The starting design is an antibody Fv modelled against a Bacillota protein with a ribosomal protein eL8/eL30/eS12/Gadd45 domain.

Starting design: VH: EVQLVESGGGLVQPGGSLRLSCAASGFRFSYHDMNWVRQAPGKGLEWVGEILTEVAGGTTHYAESVKGRFTISRDDSKNSLYLQMNSLKTEDTAVYYCARLANIVGEDGWLYRVMDPWGQGTTVTVSS VL: DIVMTQTPLSLSVTPGQPASISCKSSQSLVNSNGHTFLNWVLQKPGQSPQRLIYEASNRFSGVPDRFSGSGSGTDFTLKISRVEAEDVGVYYCMQVLKGFTFGQGTKLEIK

Target: MSLDEIRNCNSKVIGTKQVKKAITKGLTKKVYIASDAEPHIINSLVETCKAHQTNYEMVEKMELLGSACGIDVGSATVALLYD

Structure prediction before any mutation:
Amino acid sequence: MSLDEIRNCNSKVIGTKQVKKAITKGLTKKVYIASDAEPHIINSLVETCKAHQTNYEMVEKMELLGSACGIDVGSATVALLYD
Amino acid sequence: EVQLVESGGGLVQPGGSLRLSCAASGFRFSYHDMNWVRQAPGKGLEWVGEILTEVAGGTTHYAESVKGRFTISRDDSKNSLYLQMNSLKTEDTAVYYCARLANIVGEDGWLYRVMDPWGQGTTVTVSS
Amino acid sequence: DIVMTQTPLSLSVTPGQPASISCKSSQSLVNSNGHTFLNWVLQKPGQSPQRLIYEASNRFSGVPDRFSGSGSGTDFTLKISRVEAEDVGVYYCMQVLKGFTFGQGTKLEIK
Repeated sequence: MSLDEIRNCNSKVIGTKQVKKAITKGLTKKVYIASDAEPHIINSLVETCKAHQTNYEMVEKMELLGSACGIDVGSATVALLYD
Repeated sequence: EVQLVESGGGLVQPGGSLRLSCAASGFRFSYHDMNWVRQAPGKGLEWVGEILTEVAGGTTHYAESVKGRFTISRDDSKNSLYLQMNSLKTEDTAVYYCARLANIVGEDGWLYRVMDPWGQGTTVTVSS
Repeated sequence: DIVMTQTPLSLSVTPGQPASISCKSSQSLVNSNGHTFLNWVLQKPGQSPQRLIYEASNRFSGVPDRFSGSGSGTDFTLKISRVEAEDVGVYYCMQVLKGFTFGQGTKLEIK
């Protein structure tokens, strides 16, 4: 999976709370979840995505999501929203 | 402290070449797209080009005025950004800044694109 | 290519008086989520550019509240409610939606 899609999207939300909010509101095109995030966080995000039929993809490390989002820290999740 | 320091500027003849460097410190360099911006004497700011992170494919993009003549590269192991300038013209005379693309995380989790910080600049003079 | 046009290009202001700078883009800078891809940058005399405003209206940390940004779509304004001597410099609007493009700059001077 190329992370170009994350980089090229101008409508991104990070943070477990804010991503779940976006999923619940039906605003998300796709959700990325880091496999090295804490299991409780992963499970919560995956269940939320499944409950709302939201497309999601696992990414190996939080560092990859942080880099794709251009922030100095790793991120457990990022949501791409419709433009 | 977050810091960018350009070097390698100087006097060069038209048709010549010059390589600029930008040393980064105080942040995770490999996490950020990097940019070159220039400013001709007495003129405004002009975007020169960018290089994306390796995660995003390391792709470069250039302003039309420099495409084919300038090449941007990066070395993440050295926290360094480079600008190779070939076939230089008098209109390339400018102060050249490197600048980091970063995102601010808003209260709503939204990522806002910003160019910060900027280096102090290095002067390139293209003159016979 | 998105063209950014600033007016005026030069502005002379008595200290304590307001200043207003207009920036217009050739295309809308607002996405479908209502977020605006316009920033303002200040270059003080003899210095490199520095951040001022993001998303049209949000001040960076350390920017005095006498600076305010507004606008939507293609029309944007930067206002300084009471100009101080330290505010001199060149103000650039900058689109960050598709690549990066700067306006021509507005030089602010004290009279």

Numbering runs sequentially along each chain. Binder residues carry VH or VL; all others belong to the target. CDR-H3 makes backbone hydrogen bonds with target K12, I14, C69 and G70. VH D33 and VH E50 pair with R7, CDR-H1 sits by D72, and the VL loops meet N10, S11 and the target's C-terminus.

All structures and binding effects here are computed, not measured. Each variant is built on the template, the best design so far.

## Variant 1

Problem: Predicted gain, loss or no change from VH A56I/VL F37Y?

Solution: Loss. VH I56 reaches beyond R7 to L3 and A68, and VL Y37 trades packing on N10 for a hydrogen bond to its backbone. Bonds to the K12 and Y82 backbones disappear elsewhere, perhaps outweighing these additions.

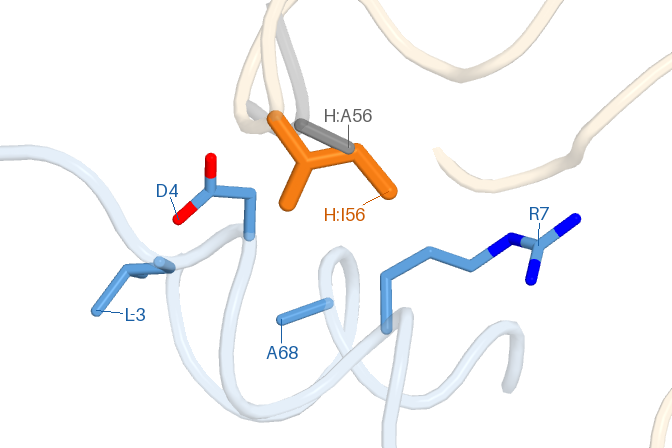
VH A56I, old side chain gray and new orange, with target L3, D4, R7 and A68 in blue. Dashes in these pictures mark polar contacts in a single prediction; the description keeps to bonds found in a majority of the models.

## Variant 2

Problem: Is it true that VH R28Y/E107D would leave predicted binding unaffected?

Solution: Yes, essentially. VH Y28 rests against D72 instead of bonding to its backbone, while the VH D107 backbone bonds to Q18. Neither swap is kept.

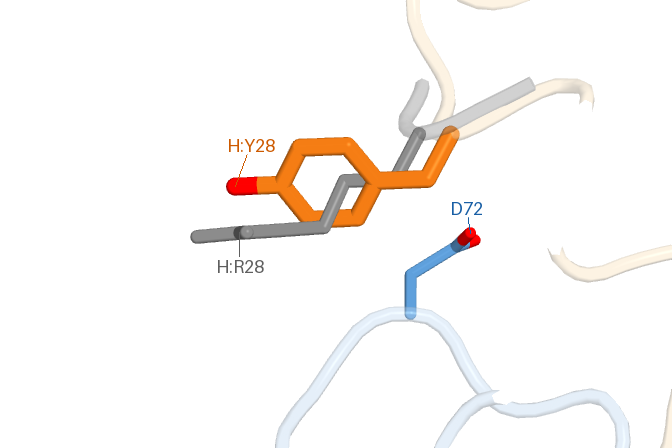
VH R28Y beside target D72.

## Variant 3

Problem: What's the predicted binding verdict on VH N103K/D108H?

Solution: Unfavorable: much weaker. VH K103 still bonds to C69 but loses the backbone bond to G70 and brings positive charge near K12, a likely repulsion. VH 108 only grazes V13 and Q18 either way.

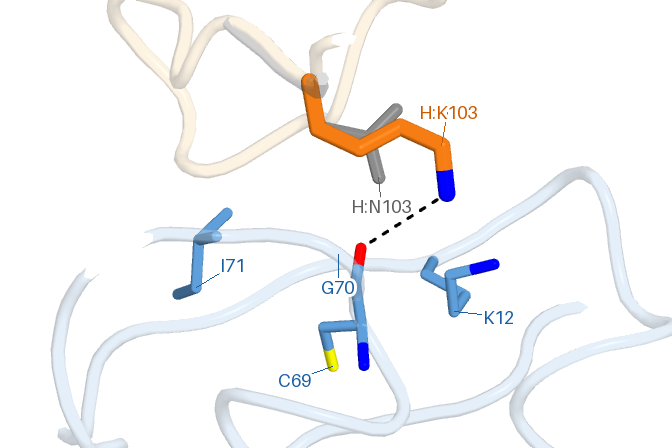
VH N103K with target K12, C69, G70 and I71.

## Variant 4

Problem: Label VH Y31F/W110F as gain, loss or neutral for predicted binding.

Solution: Gain. Without the hydroxyl, VH F31 keeps its contacts and adds helical E63, which also forms a salt bridge with VH R28. The smaller VH F110 releases V13 but holds S11 and L81, and VL N33 settles against L81. Either swap could be responsible; both enter the template.

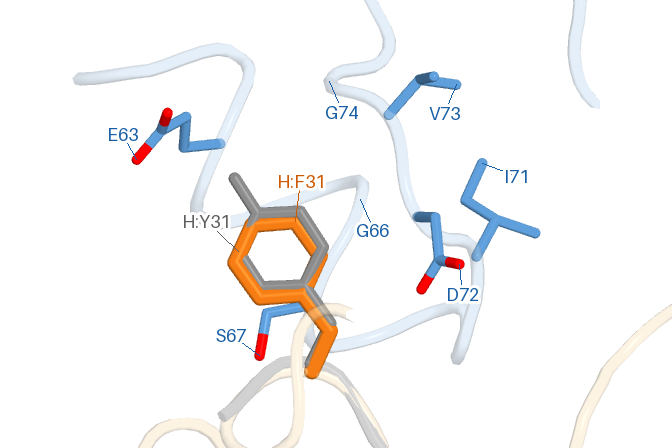
VH Y31F with target E63, G66, S67 and D72.

## Variant 5

Problem: Gain, loss or no change in modelled binding from VH R28G/V55I?

Solution: Loss. Glycine gives up the E63 salt bridge and most contact with D72. VH I55 shifts from A68 to L64 and loses its backbone bond to L3. The bond between VH N103 and G70 also goes.

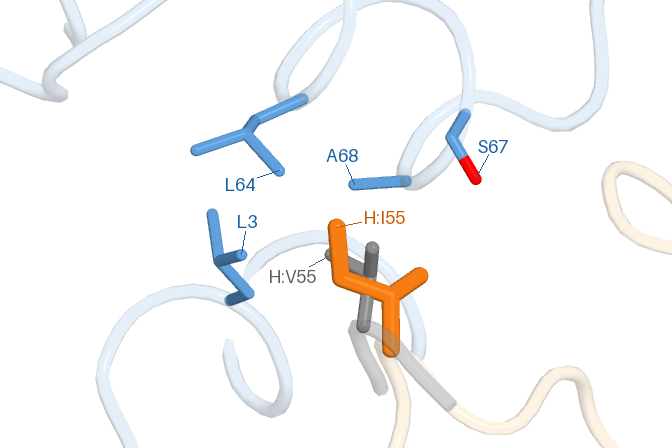
VH V55I with target L3, L64, S67 and A68.

## Variant 6

Problem: Is it true that VH F110Y/VL L97R would leave binding unaffected?

Solution: No, it is predicted to drop. VL R97 gains a salt bridge to D83, but the more polar VH Y110 moves from S11 to V13, and VH N103 loses its G70 bond. An added charge pair need not improve the whole interface.

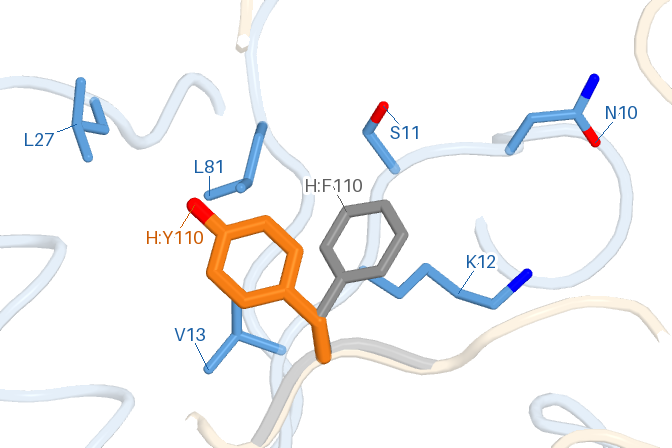
VH F110Y with target S11, V13 and L81.

## Variant 7

Problem: What's the computed binding verdict on VH A56L/Y112I?

Solution: Favorable: stronger. VH L56 adds L3 and A68 to its R7 contact, plausibly covering hydrophobic helix surface beyond alanine's reach. VH 112 has no stable target contact before or after, though it could act indirectly. Both swaps join the template.

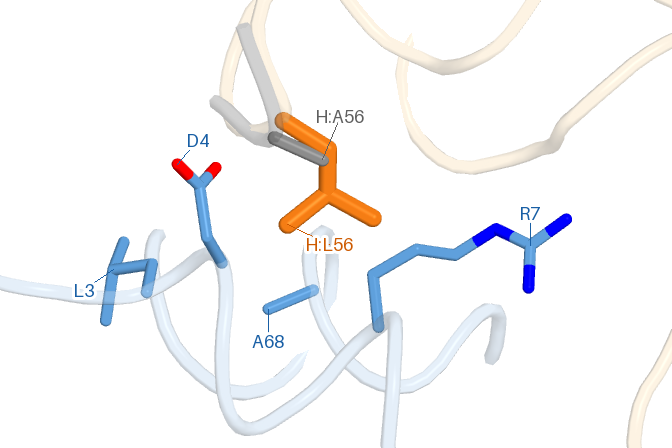
VH A56L with target L3, D4, R7 and A68.

## Variant 8

Problem: Label VH L56V/F110W as an expected gain, loss or neutral change.

Solution: Loss. Both positions keep their partners, so their own contacts do not explain it. VL S32 loses its bond to Y82 and VL N33 leaves L81, possibly displaced by the bulkier tryptophan.

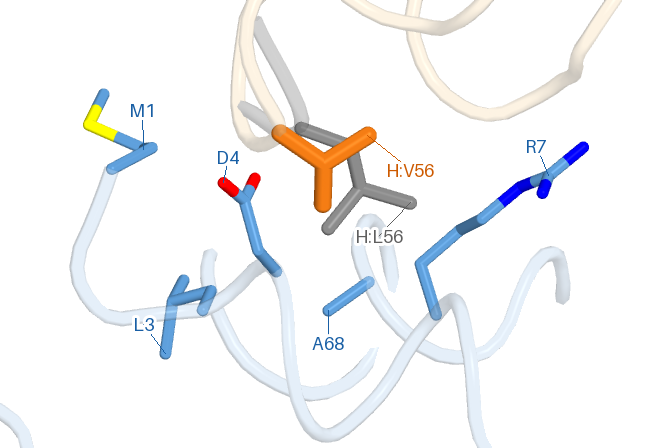
VH L56V with target L3, R7 and A68.

## Variant 9

Problem: Predicted gain, loss or no change from VH N103L/F110Y?

Solution: A large loss. Leucine lacks asparagine's polar amide and merely leans on G70, leaving the bonds to C69 and G70 unmade. VH Y110 bonds to S11, but VH E50 loses its salt bridge to R7.

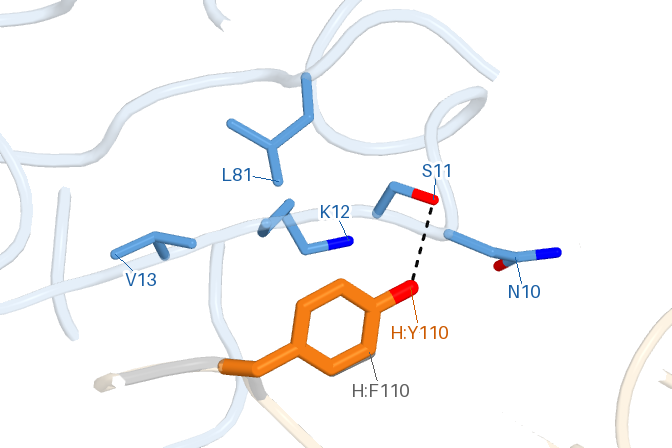
VH F110Y with target N10, S11 and L81.

## Variant 10

Problem: Is it true that VL N33H/F100Y would leave binding unaffected?

Solution: No, it is predicted to rise. VL H33 keeps the bond to the Y82 backbone and touches L27 as well as L81; a polar ring seems suited to doing both jobs. VL Y100 only brushes R7. The template takes both swaps.

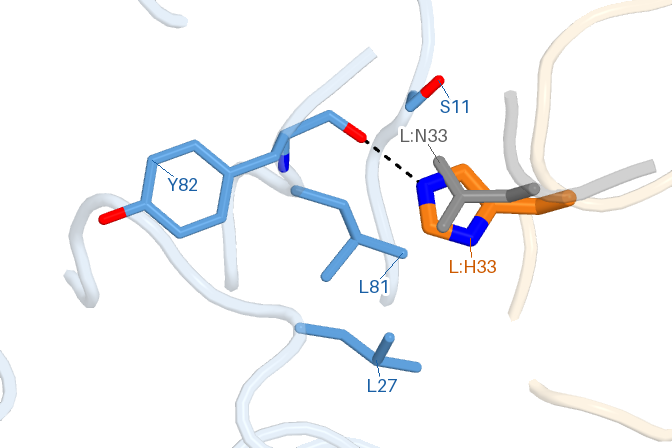
VL N33H with target S11, L27, L81 and Y82.

## Variant 11

Problem: What's the predicted binding verdict on VH G109I/L111I?

Solution: Unfavorable: much weaker. The binder cannot be placed reliably, so its new contacts are unknown. In the template these positions pair backbone to backbone with I14 and K12. Isoleucine, branched close to the backbone, may prevent the necessary loop shape.

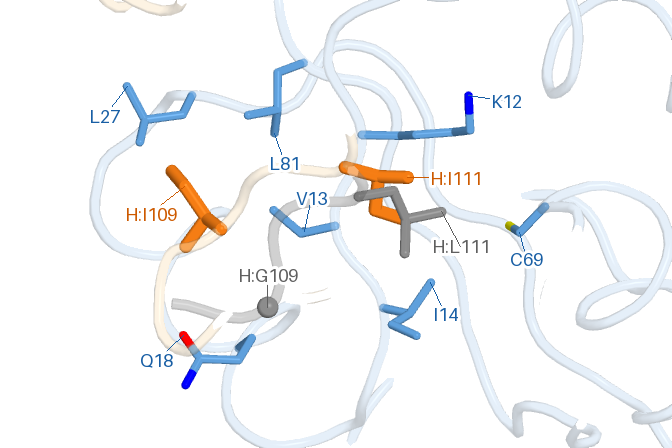
VH G109I/L111I with target K12, V13, I14 and C69.

## Variant 12

Problem: Label VH T53N/VL L97Y as gain, loss or neutral for modelled binding.

Solution: Neutral. VH N53 turns a glancing contact with S67 into hydrogen bonds, and VL Y97 lies against N10 as leucine did. The new bonds may only replace bonds to water. The template stays.

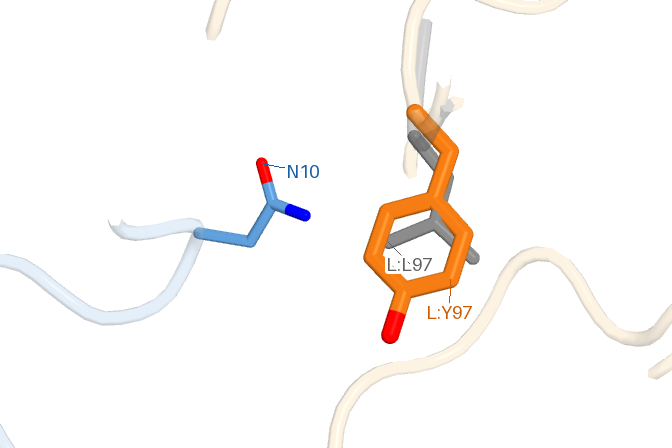
VL L97Y beside target N10.

## Variant 13

Problem: Expected gain, loss or no change from VH N103L/VL F37H?

Solution: A large loss. VH L103 touches C69 and G70 without hydrogen bonding, and VL H37 nearly leaves N10. Extra packing by VH F31 and VH V55 does not compensate, suggesting that this stretch of target backbone needs a polar partner.

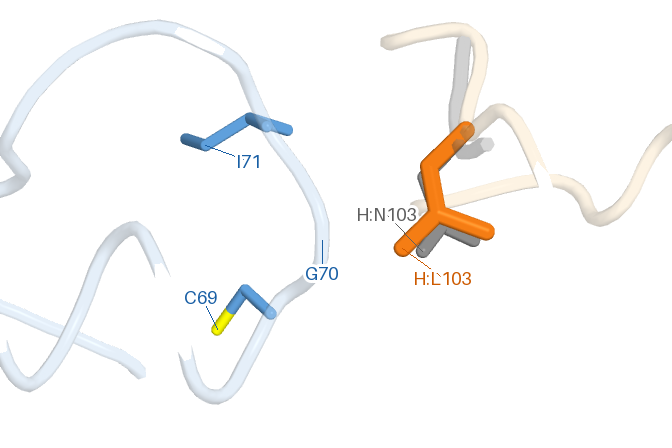
VH N103L with target C69, G70 and I71.

## Variant 14

Problem: Is it true that VH V55F/E107Y would leave binding unaffected?

Solution: No, predicted binding drops. VH F55 exchanges L3 for L64, perhaps because the ring cannot fit where valine sits. VH Y107 loses the backbone bond to Q18.

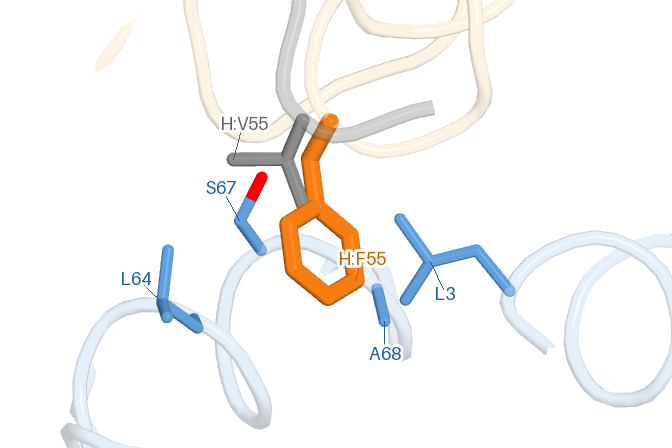
VH V55F with target L3, L64, S67 and A68.

## Variant 15

Problem: What's the modelled binding verdict on VH R28K/VL H33G?

Solution: Unfavorable: weaker. Lysine keeps the charge but loses the E63 salt bridge, bonding to the D72 backbone instead. Glycine forfeits histidine's contacts with L27, L81 and Y82.

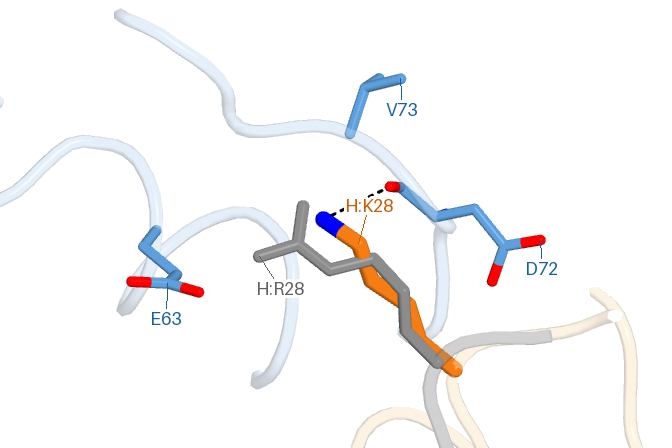
VH R28K with target E63, D72 and V73.

## Variant 16

Problem: Label VH L52T/VL F37R as gain, loss or neutral for predicted binding.

Solution: A large loss. The smaller VH T52 still meets R7. VL R37 bonds to the N10 backbone in place of aromatic packing, while VH R113 and VL L97 lose hold of N10. Disruption there is a plausible cause.

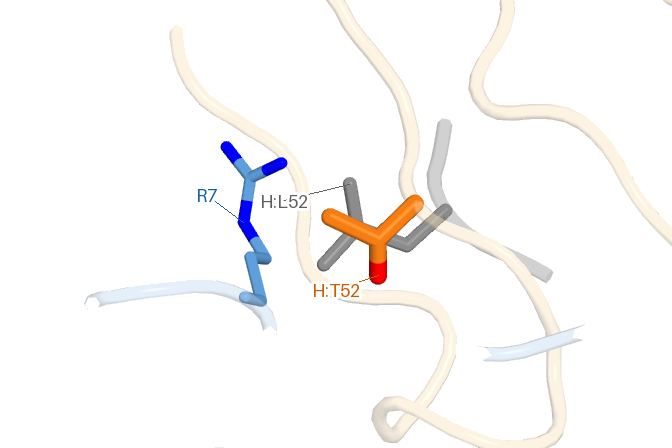
VH L52T beside target R7.

## Variant 17

Problem: Computed gain, loss or no change from VH F110L/L111N?

Solution: A large loss. VH L110 slips from S11 to V13, and VH N111 loses both C69 and the backbone bond to K12. A polar amide probably suits the nonpolar I14 and C69 surface poorly.

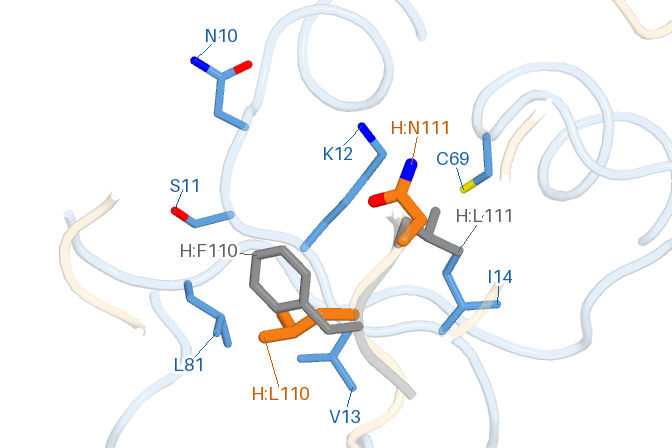
VH F110L/L111N with target S11, K12, V13, I14 and C69.

## Variant 18

Problem: Is it true that VH V55K/F110Y would leave binding unaffected?

Solution: No, it is expected to drop. The long, charged VH K55 leaves L3 and S67 for L64, and VH L56 loses A68. Hydrogen bonds from VH Y110 to N10 and S11 apparently cannot make up for the lost packing.

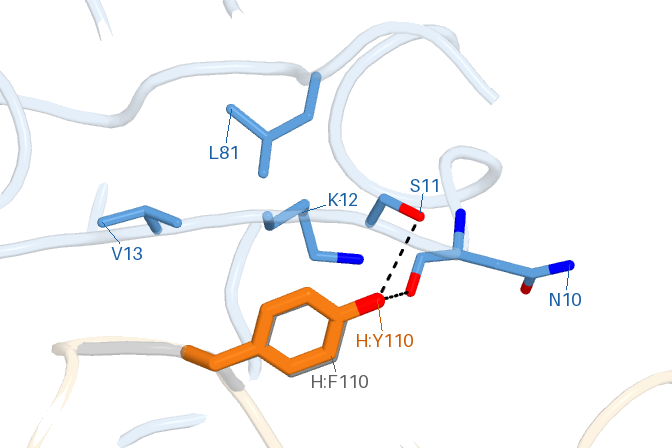
VH F110Y with target N10, S11, K12 and L81.

## The final design

The best design is variant 10, carrying VH Y31F/A56L/W110F/Y112I and VL N33H/F100Y. Its interface is confidently modelled, and its predicted binding is far better than the starting design's.

Final sequence: VH: EVQLVESGGGLVQPGGSLRLSCAASGFRFSFHDMNWVRQAPGKGLEWVGEILTEVLGGTTHYAESVKGRFTISRDDSKNSLYLQMNSLKTEDTAVYYCARLANIVGEDGFLIRVMDPWGQGTTVTVSS VL: DIVMTQTPLSLSVTPGQPASISCKSSQSLVNSHGHTFLNWVLQKPGQSPQRLIYEASNRFSGVPDRFSGSGSGTDFTLKISRVEAEDVGVYYCMQVLKGYTFGQGTKLEIK

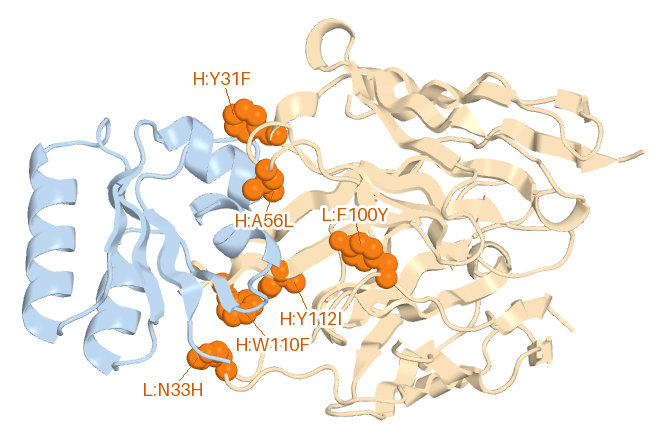
The final complex, target pale blue and binder pale orange, with side chains that differ from the start as orange spheres.

## What this target wants

Swaps came in pairs, so preferences at single positions are inferences. Above all, the predictions favor a CDR-H3 that satisfies the target's backbone: asparagine at VH 103 for C69 and G70, glycine at VH 109 for I14, and leucine at VH 111 for K12 and the neighboring nonpolar surface. Every variant altering these fares far worse.

Around R7, they favor keeping acidic VH D33 and VH E50 alongside VH L52, with compact valine at VH 55 and leucine at VH 56 against L3. Near E63 and D72 they favor VH F31 with VH R28, although tyrosine appears tolerated at VH 28. Phenylalanine is preferred at VH 110 and VL 37, against S11 and N10, and histidine at VL 33, against L27 and L81.

The predictions argue against lysine or leucine at VH 103, larger residues at VH 55, isoleucine or valine at VH 56, glycine at VH 28 or VL 33, and more polar replacements at VH 110, VH 111 or VL 37. A new hydrogen bond or salt bridge seldom appears worth disturbing the existing backbone pairing and packing.